# Shaping a nanobody against a Pedobacter response regulator

A tyrosine on one strand of the target, a response regulator from Pedobacter, offers its backbone to a binding partner. Beside it runs a helix that mixes acidic and hydrophobic side chains.

Target sequence: MRKVLIIEDDIDILNVMTTILKDSYHVLPISSPRQWKNDVEEFQPDIAIIDVHLGDEDGINICRELKSNSKTSHIKLVVTSALVIQPERLKEYCDAYLEKPFEIDNFTEIIEDVQLK

Starting nanobody: QVQLVESGGGLVQAGGSLRLSCAASGYIDSIQRMGWYRQAPGKERELVAGIRLRLGETYYADSVKGRFTISRDNAKNTVYLQMNSLKPEDTAVYYCAARDLAFGEKQYWGQGTQVTVSS

Predicted complex (target, then binder):
């Protein structure tokens, strides 16, 4: 099974995403990005779902760091946000962008699609 | 940013067959679905058939199930609609469509190709 890391500080949303994916993936849900580098190193995810708004950390910065490091650049990145963002600007940093709230079917389709890229 | 070019339309007798092609170019990596819609004069554009590109899942309108088959050639970024047992009510302009779910839910359209089925 593919491994999915979820970084989302809203516990309700984090639990919903985990519940949707847990039957098909090995999921590591984290609600705080403070140790995200260690979490990535220990878990070795294939896919990371990263919220833009993470309190002390900017989710876009996490994506940028993951893409720029040869040890992590293979990780497929899905960015989520409650704010309207210009998605064309994100194509350099992630493989998909999902605006919250999202349809469950669209969420699962995107996750299935990015793992096949 | 995605361009779609249809071909294969024309005039055919009822019971006949046609094969439509849609070649996609541009930023194709962001596309999850491709498919065909049709629009008869004075009617709304309606889904005919679609395919989830990486997953291979196909889906059809009830009115065409068993008669139409959607397929793709990944090497050419081309989607096909094989239309068999054509009926006069299949007469319409057929539009290729591509859907980007990953970056803002964008739908791209081709210019359309006319299919006319004579009785």
């Amino acid at each position: 099974m593919r491994k999915v890391l979820i970084i989302e500080d809203d516990i309700d949303i984090l639990n919903v995403m985990t519940t949707i994916l847990k039957d098909s993936y090995h999921v590591l849900p984290i609600s705080s990005p403070r140790q995200w580098k260690n979490d990535v190193e220990e878990f070795q995810p294939d896919i990371a779902i990263i919220d833009v708004h993470l309190g002390d950390e900017d989710g876009i910065n996490i994506c940028r760091e993951l893409k720029s490091n040869s040890k992590t650049s293979h990780i497929k990145l899905v960015v989520t946000s409650a704010l309207v963002i210009q998605p064309e600007r994100l194509k350099e940093y992630c493989d998909a962008y999902l605006e919250k709230p999202f349809e469950i079917d669209n969420f699962t389709e995107i996750i299935e699609d990015v793992q096949l890229k | 940013q995605v361009q779609l070019v249809e071909s294969g339309g024309g005039l055919v007798q009822a019971g006949g067959s046609l094969r439509l092609s849609c070649a996609a170019s541009g930023y194709i990596d962001s596309i999850q679905r491709m498919g065909w819609y049709r629009q008869a004069p004075g009617k709304e554009r309606e889904l005919v058939a679609g395919i989830r590109l990486r997953l291979g899942e196909t889906y059809y309108a009830d009115s065409v199930k068993g008669r139409f088959t959607i397929s793709r050639d990944n090497a050419k970024n081309t989607v096909y609609l094989q239309m068999n047992s054509l009926k006069p009510e299949d007469t319409a302009v057929y539009y290729c469509a591509a859907r980007d779910l990953a970056f803002g839910e964008k739908q791209y359209w081709g210019q359309g190709t006319q299919v006319t089925v004579s009785s």

All structures and binding outcomes described here are computed, and none is measured. Residues are numbered sequentially along each chain, not by an antibody scheme. Each design is made from the current lead, the best so far, and compared with it.

## The acidic helix and neighboring strand

Q: In the starting nanobody, Gln32 rests on target Ile110 and Asp113, and Glu105 hydrogen-bonds to target Asn106. Binder Arg54 pairs with target Asp113 and touches Leu116 and the like-charged Lys117. How do Q32S, R54W and E105N fare together?

A: The calculation favors this design, which becomes the current lead. Trp54 covers the same target residues as the arginine, Ser32 and Asn105 make only glancing contact, and binder Arg52 gains a salt bridge to target Asp113. Relief of charge repulsion may help, but no single change can be credited.

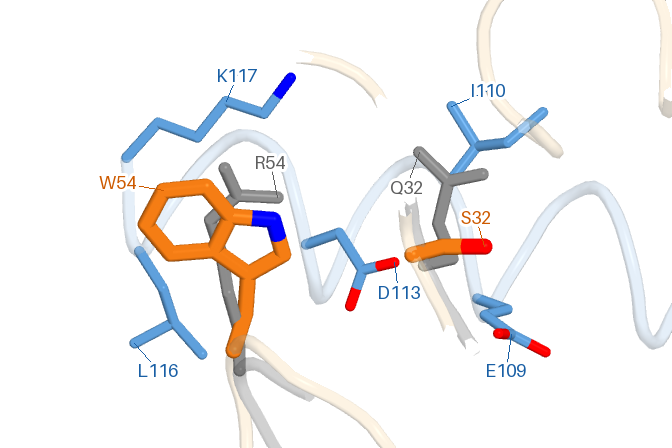
R54W and Q32S near target Ile110, Asp113, Leu116 and Lys117, with old side chains gray, new ones orange and target residues blue. Each close-up shows one of several predicted models, with close polar atoms joined by dashes; the text goes by what most predictions agree on, which may be fewer bonds.

Q: Binder Leu101 lies against target Asn106, Glu109 and Ile110, while binder Asn105 grazes Asn106. Binder Phe103 nestles among target Pro87, Leu90, Lys91 and Cys94 through Tyr97. What follows from L101K, F103E and N105G?

A: The design is strongly disfavored, and no reliable binding arrangement emerges. Charging two hydrophobic contact residues is a likely cause, though the changes are not separated.

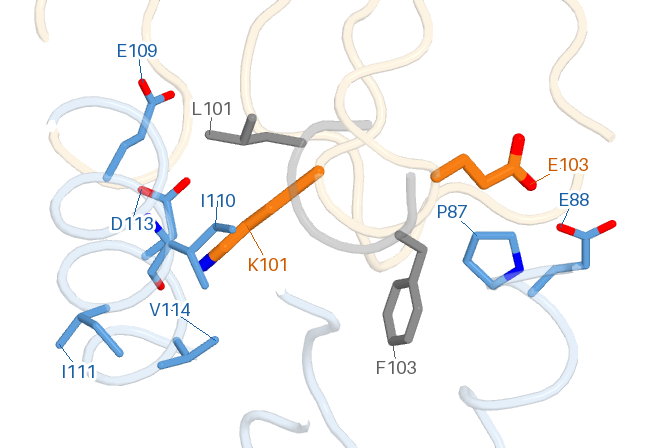
F103E and L101K laid onto the earlier pose, near target Pro87, Glu88, Glu109 and Ile110.

Q: What does L101I alone do to the binder leucine's contact with target Asn106, Glu109 and Ile110?

A: It is disfavored. Isoleucine reaches the same residues, so its branching nearer the backbone may simply fit less well.

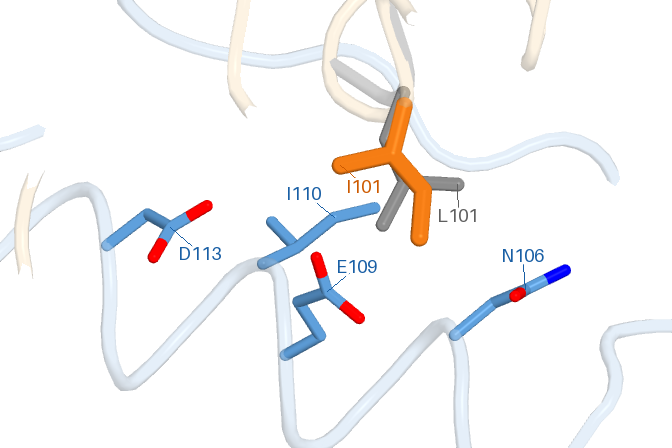
L101I beside target Asn106, Glu109 and Ile110.

Q: Binder Ser32 only brushes target Glu109 and Asp113. How does S32P fare?

A: The calculation strongly disfavors it and cannot place the nanobody reliably. Proline restricts the backbone and lacks an amide hydrogen, which may distort the first binding loop, CDR1.

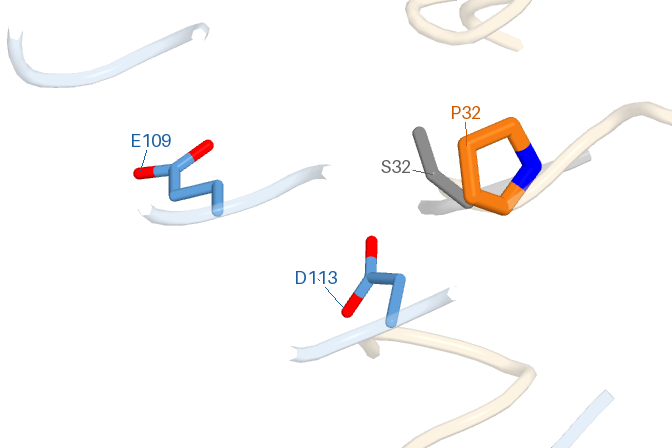
S32P near target Glu109 and Asp113.

Q: Binder Asn105 makes faint contact with target Asn106. What happens with N105Q?

A: This change is strongly disfavored, leaving the binding mode uncertain. The contacts do not explain why, especially as the starting design has a similarly sized glutamate here.

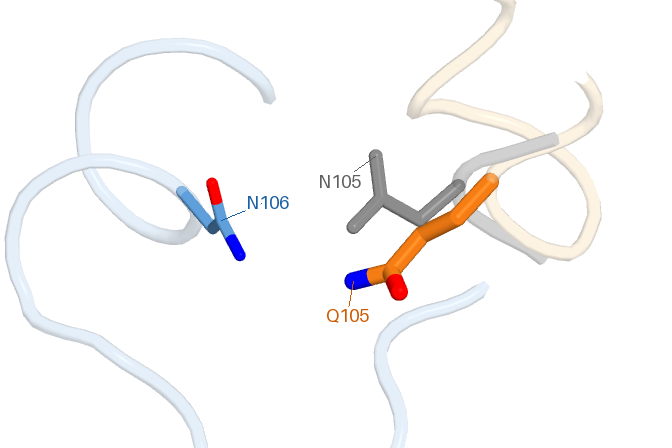
N105Q beside target Asn106.

## Between strand and helix

Q: Binder Ala102 touches target Ala96, and its backbone hydrogen-bonds to that of target Tyr97. What does A102H do?

A: It is favored by the calculation and joins the current lead. His102 keeps both contacts and adds packing and hydrogen bonds with target Asp113 and Lys117, probably helping by linking strand and helix. Elsewhere, binder Leu55 gains contact with target Glu112, and binder Arg99 hydrogen-bonds to target Asn106.

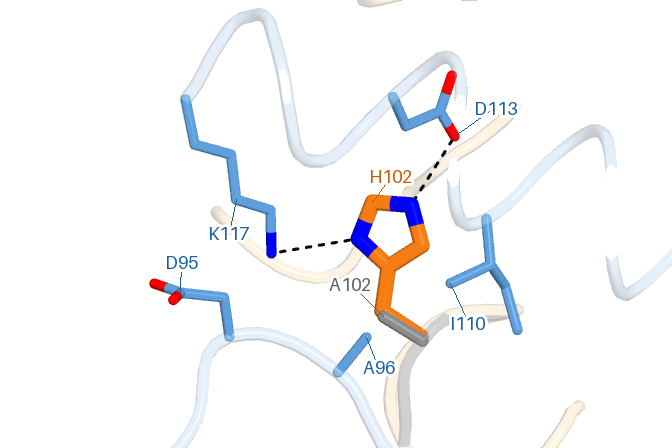
A102H among target Ala96, Ile110, Asp113 and Lys117.

Q: Binder His102 now spans target Ala96, Tyr97, Asp113 and Lys117. How does H102R compare?

A: Arginine is strongly disfavored, with no dependable model of the complex. It may be too long for the space, and its charge could repel target Lys117.

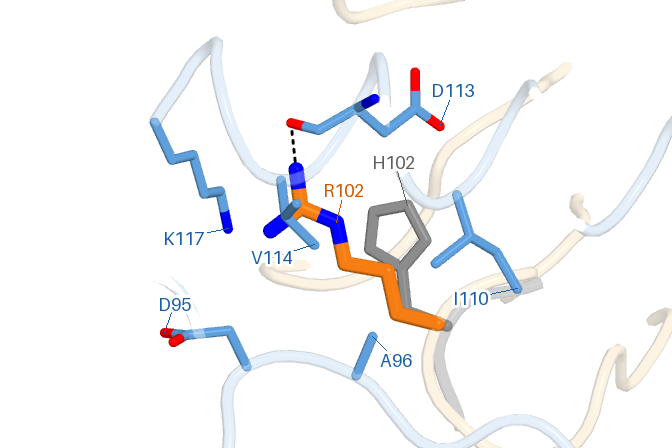
H102R among target Ala96, Asp113 and Lys117.

## The helix face and its flanks

Q: Binder Ser32 skims target Glu109 and Asp113. What comes of S32Y?

A: The calculation strongly disfavors it and settles on no clear placement. Since glutamine and serine are both accommodated here, the rigid ring may crowd the interface.

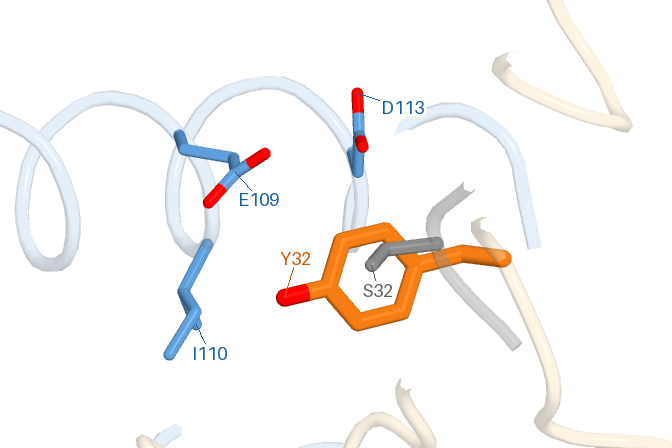
S32Y near target Glu109, Ile110 and Asp113.

Q: Binder Asp29 grazes target Lys117, binder Arg99 bonds to target Asn106, and binder Phe103 sits against the target patch around Leu90 and Ala96. How do D29N, R99K and F103Y fare?

A: Although each change is conservative, the set is strongly disfavored and yields no trustworthy pose. A poorly accommodated tyrosine hydroxyl or lysine's shorter reach could contribute, but the cause is not isolated.

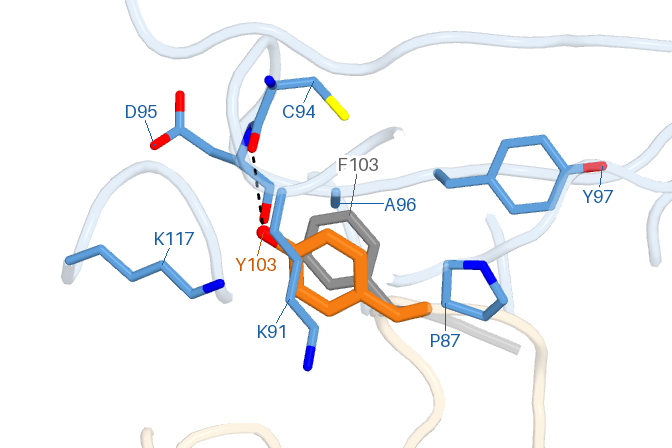
F103Y among target Pro87, Lys91, Cys94 and Tyr97.

Q: Binder Arg52 forms salt bridges with target Glu109, Glu112 and Asp113. What is the effect of R52G?

A: It is strongly disfavored, and the nanobody's position becomes uncertain. Glycine removes the positive partner for this acidic cluster, likely costing an important anchor.

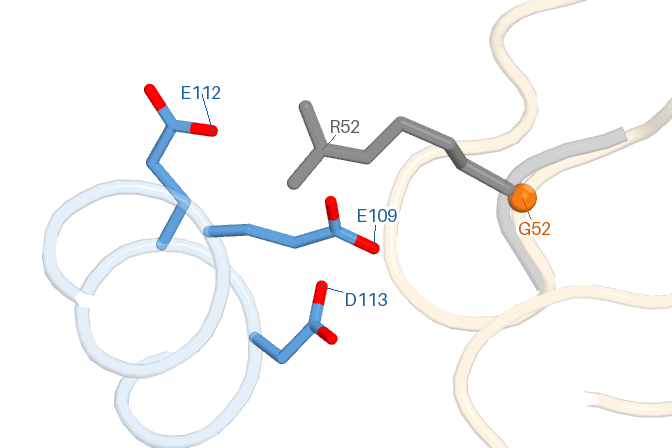
R52G laid onto the earlier pose, facing target Glu109, Glu112 and Asp113.

Q: Binder Arg33 makes a salt bridge to target Glu109. What happens with R33K?

A: The calculation strongly disfavors it. Lysine keeps the bridge, but the bond from binder Arg99 to target Asn106 disappears. Arginine's broad, flat tip may organize its surroundings in a way charge alone cannot.

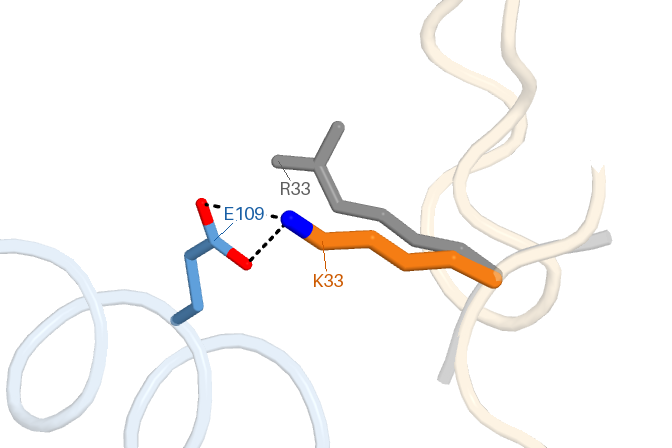
R33K beside target Glu109.

Q: Binder Trp54 covers target Asp113, Leu116 and Lys117, and binder Leu55 meets target Glu112 and Leu116. Binder Leu101 touches target Asn106, Glu109 and Ile110. How do W54Y, L55R and L101N fare?

A: Together they are strongly disfavored. Tyr54 keeps the same neighbors, Arg55 forms a salt bridge to target Glu112 but leaves Leu116, and Asn101 hydrogen-bonds to target Asn106 and Glu109 but leaves Ile110. Binder Arg99 also loses its hydrogen bond. The new polar contacts seem not to repay the lost hydrophobic packing.

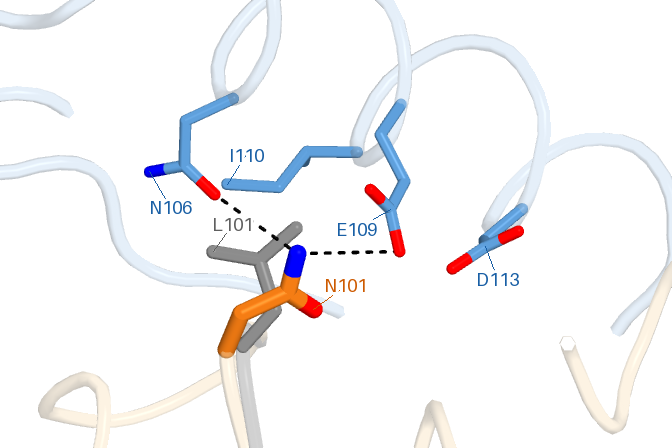
L101N beside target Asn106, Glu109 and Ile110.

## The strand edge and the rim

Q: Binder His102 hydrogen-bonds to target Asp113 and Lys117 while resting on Ala96. What does H102N do?

A: Asparagine is strongly disfavored, and no convincing complex is predicted. It can form hydrogen bonds but probably lacks the ring's reach and packing surface.

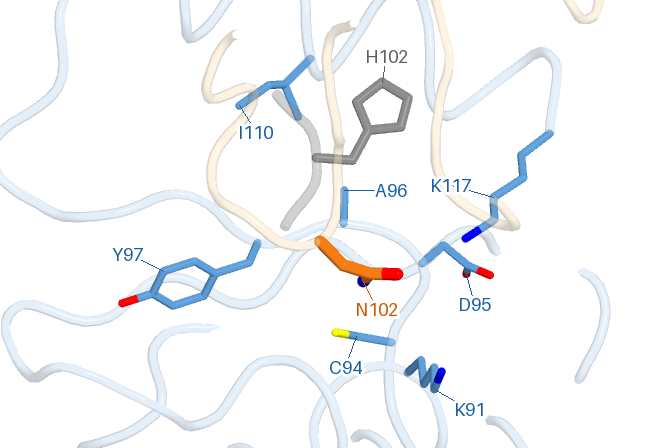
H102N among target Ala96, Tyr97, Ile110 and Lys117.

Q: Binder Ser30 lightly touches target Lys91. How does S30G fare?

A: The calculation favors it, and the current lead now carries Gly30. This glycine has no persistent target contact, so contacts do not explain the gain. Added backbone freedom may let CDR1 settle more comfortably.

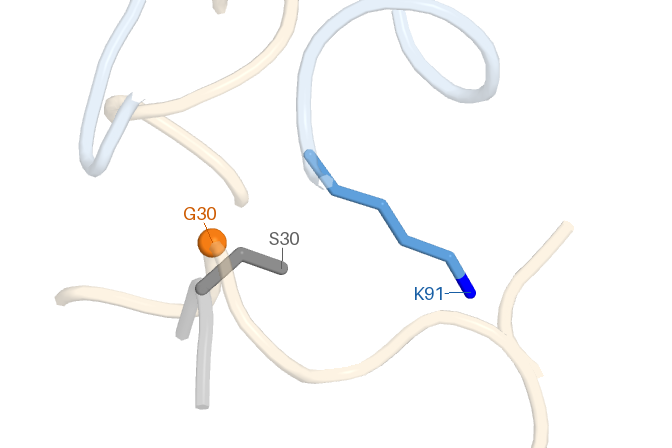
S30G near target Lys91.

Q: Binder Trp54 and Leu55 both lie on target Leu116, and binder His102 now touches target Ile110 besides its earlier partners. What follows from W54R, L55V and H102A?

A: This design is strongly disfavored. Arg54 brings positive charge near target Lys117, Val55 scarcely reaches target Leu116, and Ala102 retains only target Ala96 and Tyr97. Binder Arg52 gains a bridge to target Glu109, while binder Arg99 loses its hydrogen bond. Repulsion and reduced packing may both contribute.

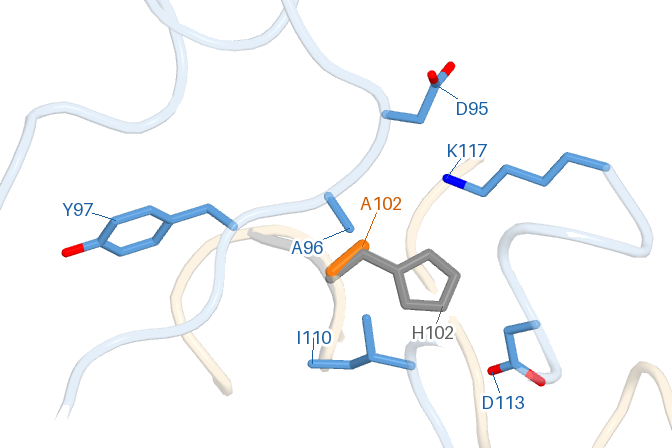
H102A among target Ala96, Tyr97, Asp113 and Lys117.

Q: What about H102A alone, replacing the binder ring that meets target Ile110, Asp113 and Lys117?

A: The calculation strongly disfavors this too. Contacts with target Ala96 and Tyr97 survive, but the ring's others vanish, and binder Leu55 leaves target Glu112. This isolates histidine's value and suggests that backbone pairing supplies only part of it.

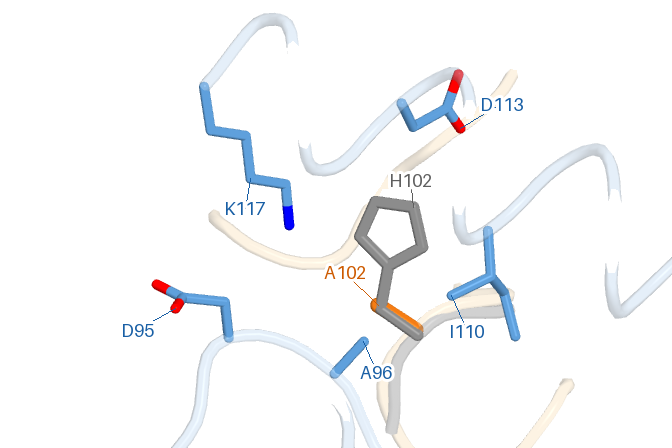
H102A near target Ala96, Ile110, Asp113 and Lys117.

## Where CDR1 and CDR3 meet the helices

Q: Binder Tyr27 leans on target Lys91, binder Ser32 brushes target Glu109 and Asp113, and binder Leu101 covers target Ile110 and its neighbors. How do Y27E, S32Y and L101R fare?

A: They are strongly disfavored, with no reliable pose. S32Y could suffice, given its earlier result, though charge at binder position 101 or loss of the Tyr27 ring may add to the cost.

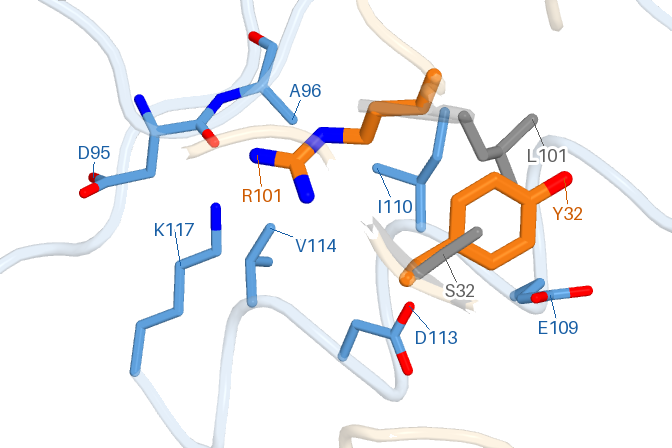
L101R and S32Y laid onto the earlier pose, near target Glu109, Ile110 and Asp113.

Q: Binder Leu101 sits against target Asn106, Glu109 and Ile110. What does L101W do?

A: Tryptophan is strongly disfavored, leaving the complex poorly defined. Taken with the isoleucine result, this suggests that shape matters here as well as hydrophobicity.

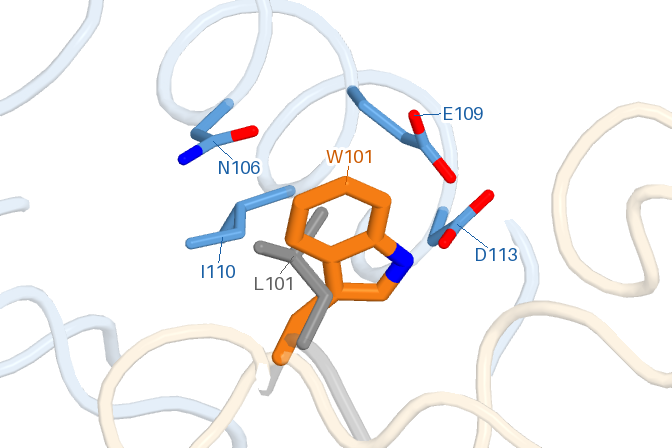
L101W laid onto the earlier pose, beside target Asn106, Glu109 and Ile110.

Q: Binder Ser32 still grazes target Glu109 and Asp113. How does S32Y alone fare with Gly30 in the same loop?

A: Again the calculation strongly disfavors it and finds no dependable placement. Any flexibility from glycine apparently fails to make room for the ring.

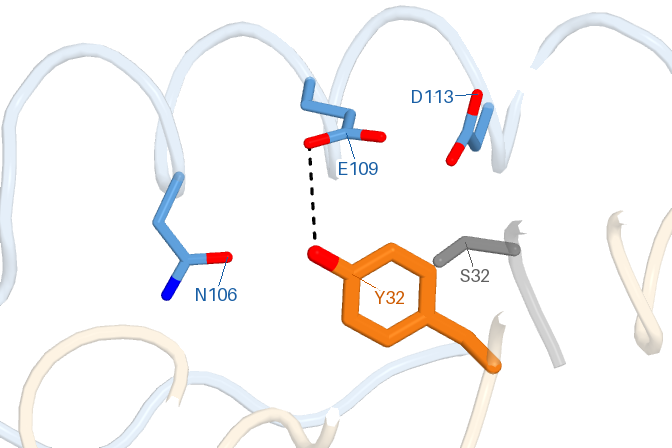
S32Y near target Asn106, Glu109 and Asp113.

## The whole interface

The best design carries S30G, Q32S, R54W, A102H and E105N. The calculation strongly favors it over the starting nanobody and predicts its interface with confidence.

Final sequence: QVQLVESGGGLVQAGGSLRLSCAASGYIDGISRMGWYRQAPGKERELVAGIRLWLGETYYADSVKGRFTISRDNAKNTVYLQMNSLKPEDTAVYYCAARDLHFGNKQYWGQGTQVTVSS

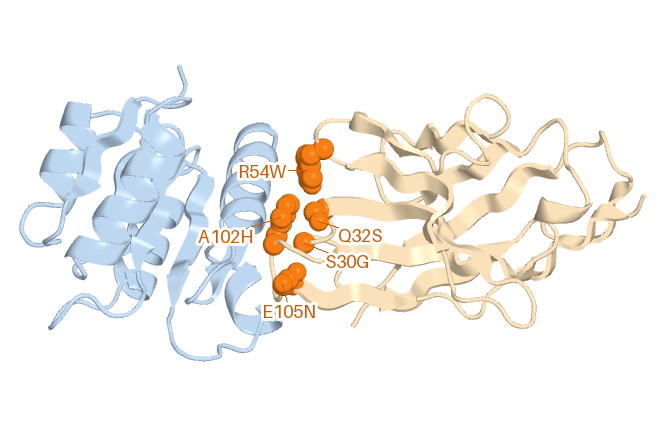
The final complex, with the target pale blue, the binder pale orange and side chains that differ from the start as orange spheres.

Along the target's acidic helix, the predictions favor arginines at binder positions 33 and 52, facing target Glu109, Glu112 and Asp113. They favor leucine at binder position 101 over target Ile110. At binder position 102 they favor histidine, which pairs backbones with target Tyr97 while reaching Asp113 and Lys117.

The favored design also places binder Trp54 and Leu55 on target Leu116, and binder Phe103 against target Leu90 and Ala96, although these positions are changed only in combinations. At the binder's margins, the predictions prefer compact Gly30, Ser32 and Asn105.

They argue against proline or tyrosine at binder position 32, charged, polar or oversized residues at 101, and alanine, asparagine or arginine at 102. Even close substitutes such as R33K, L101I and N105Q are disfavored, so predicted binding here appears to depend on exact shape as well as chemical class.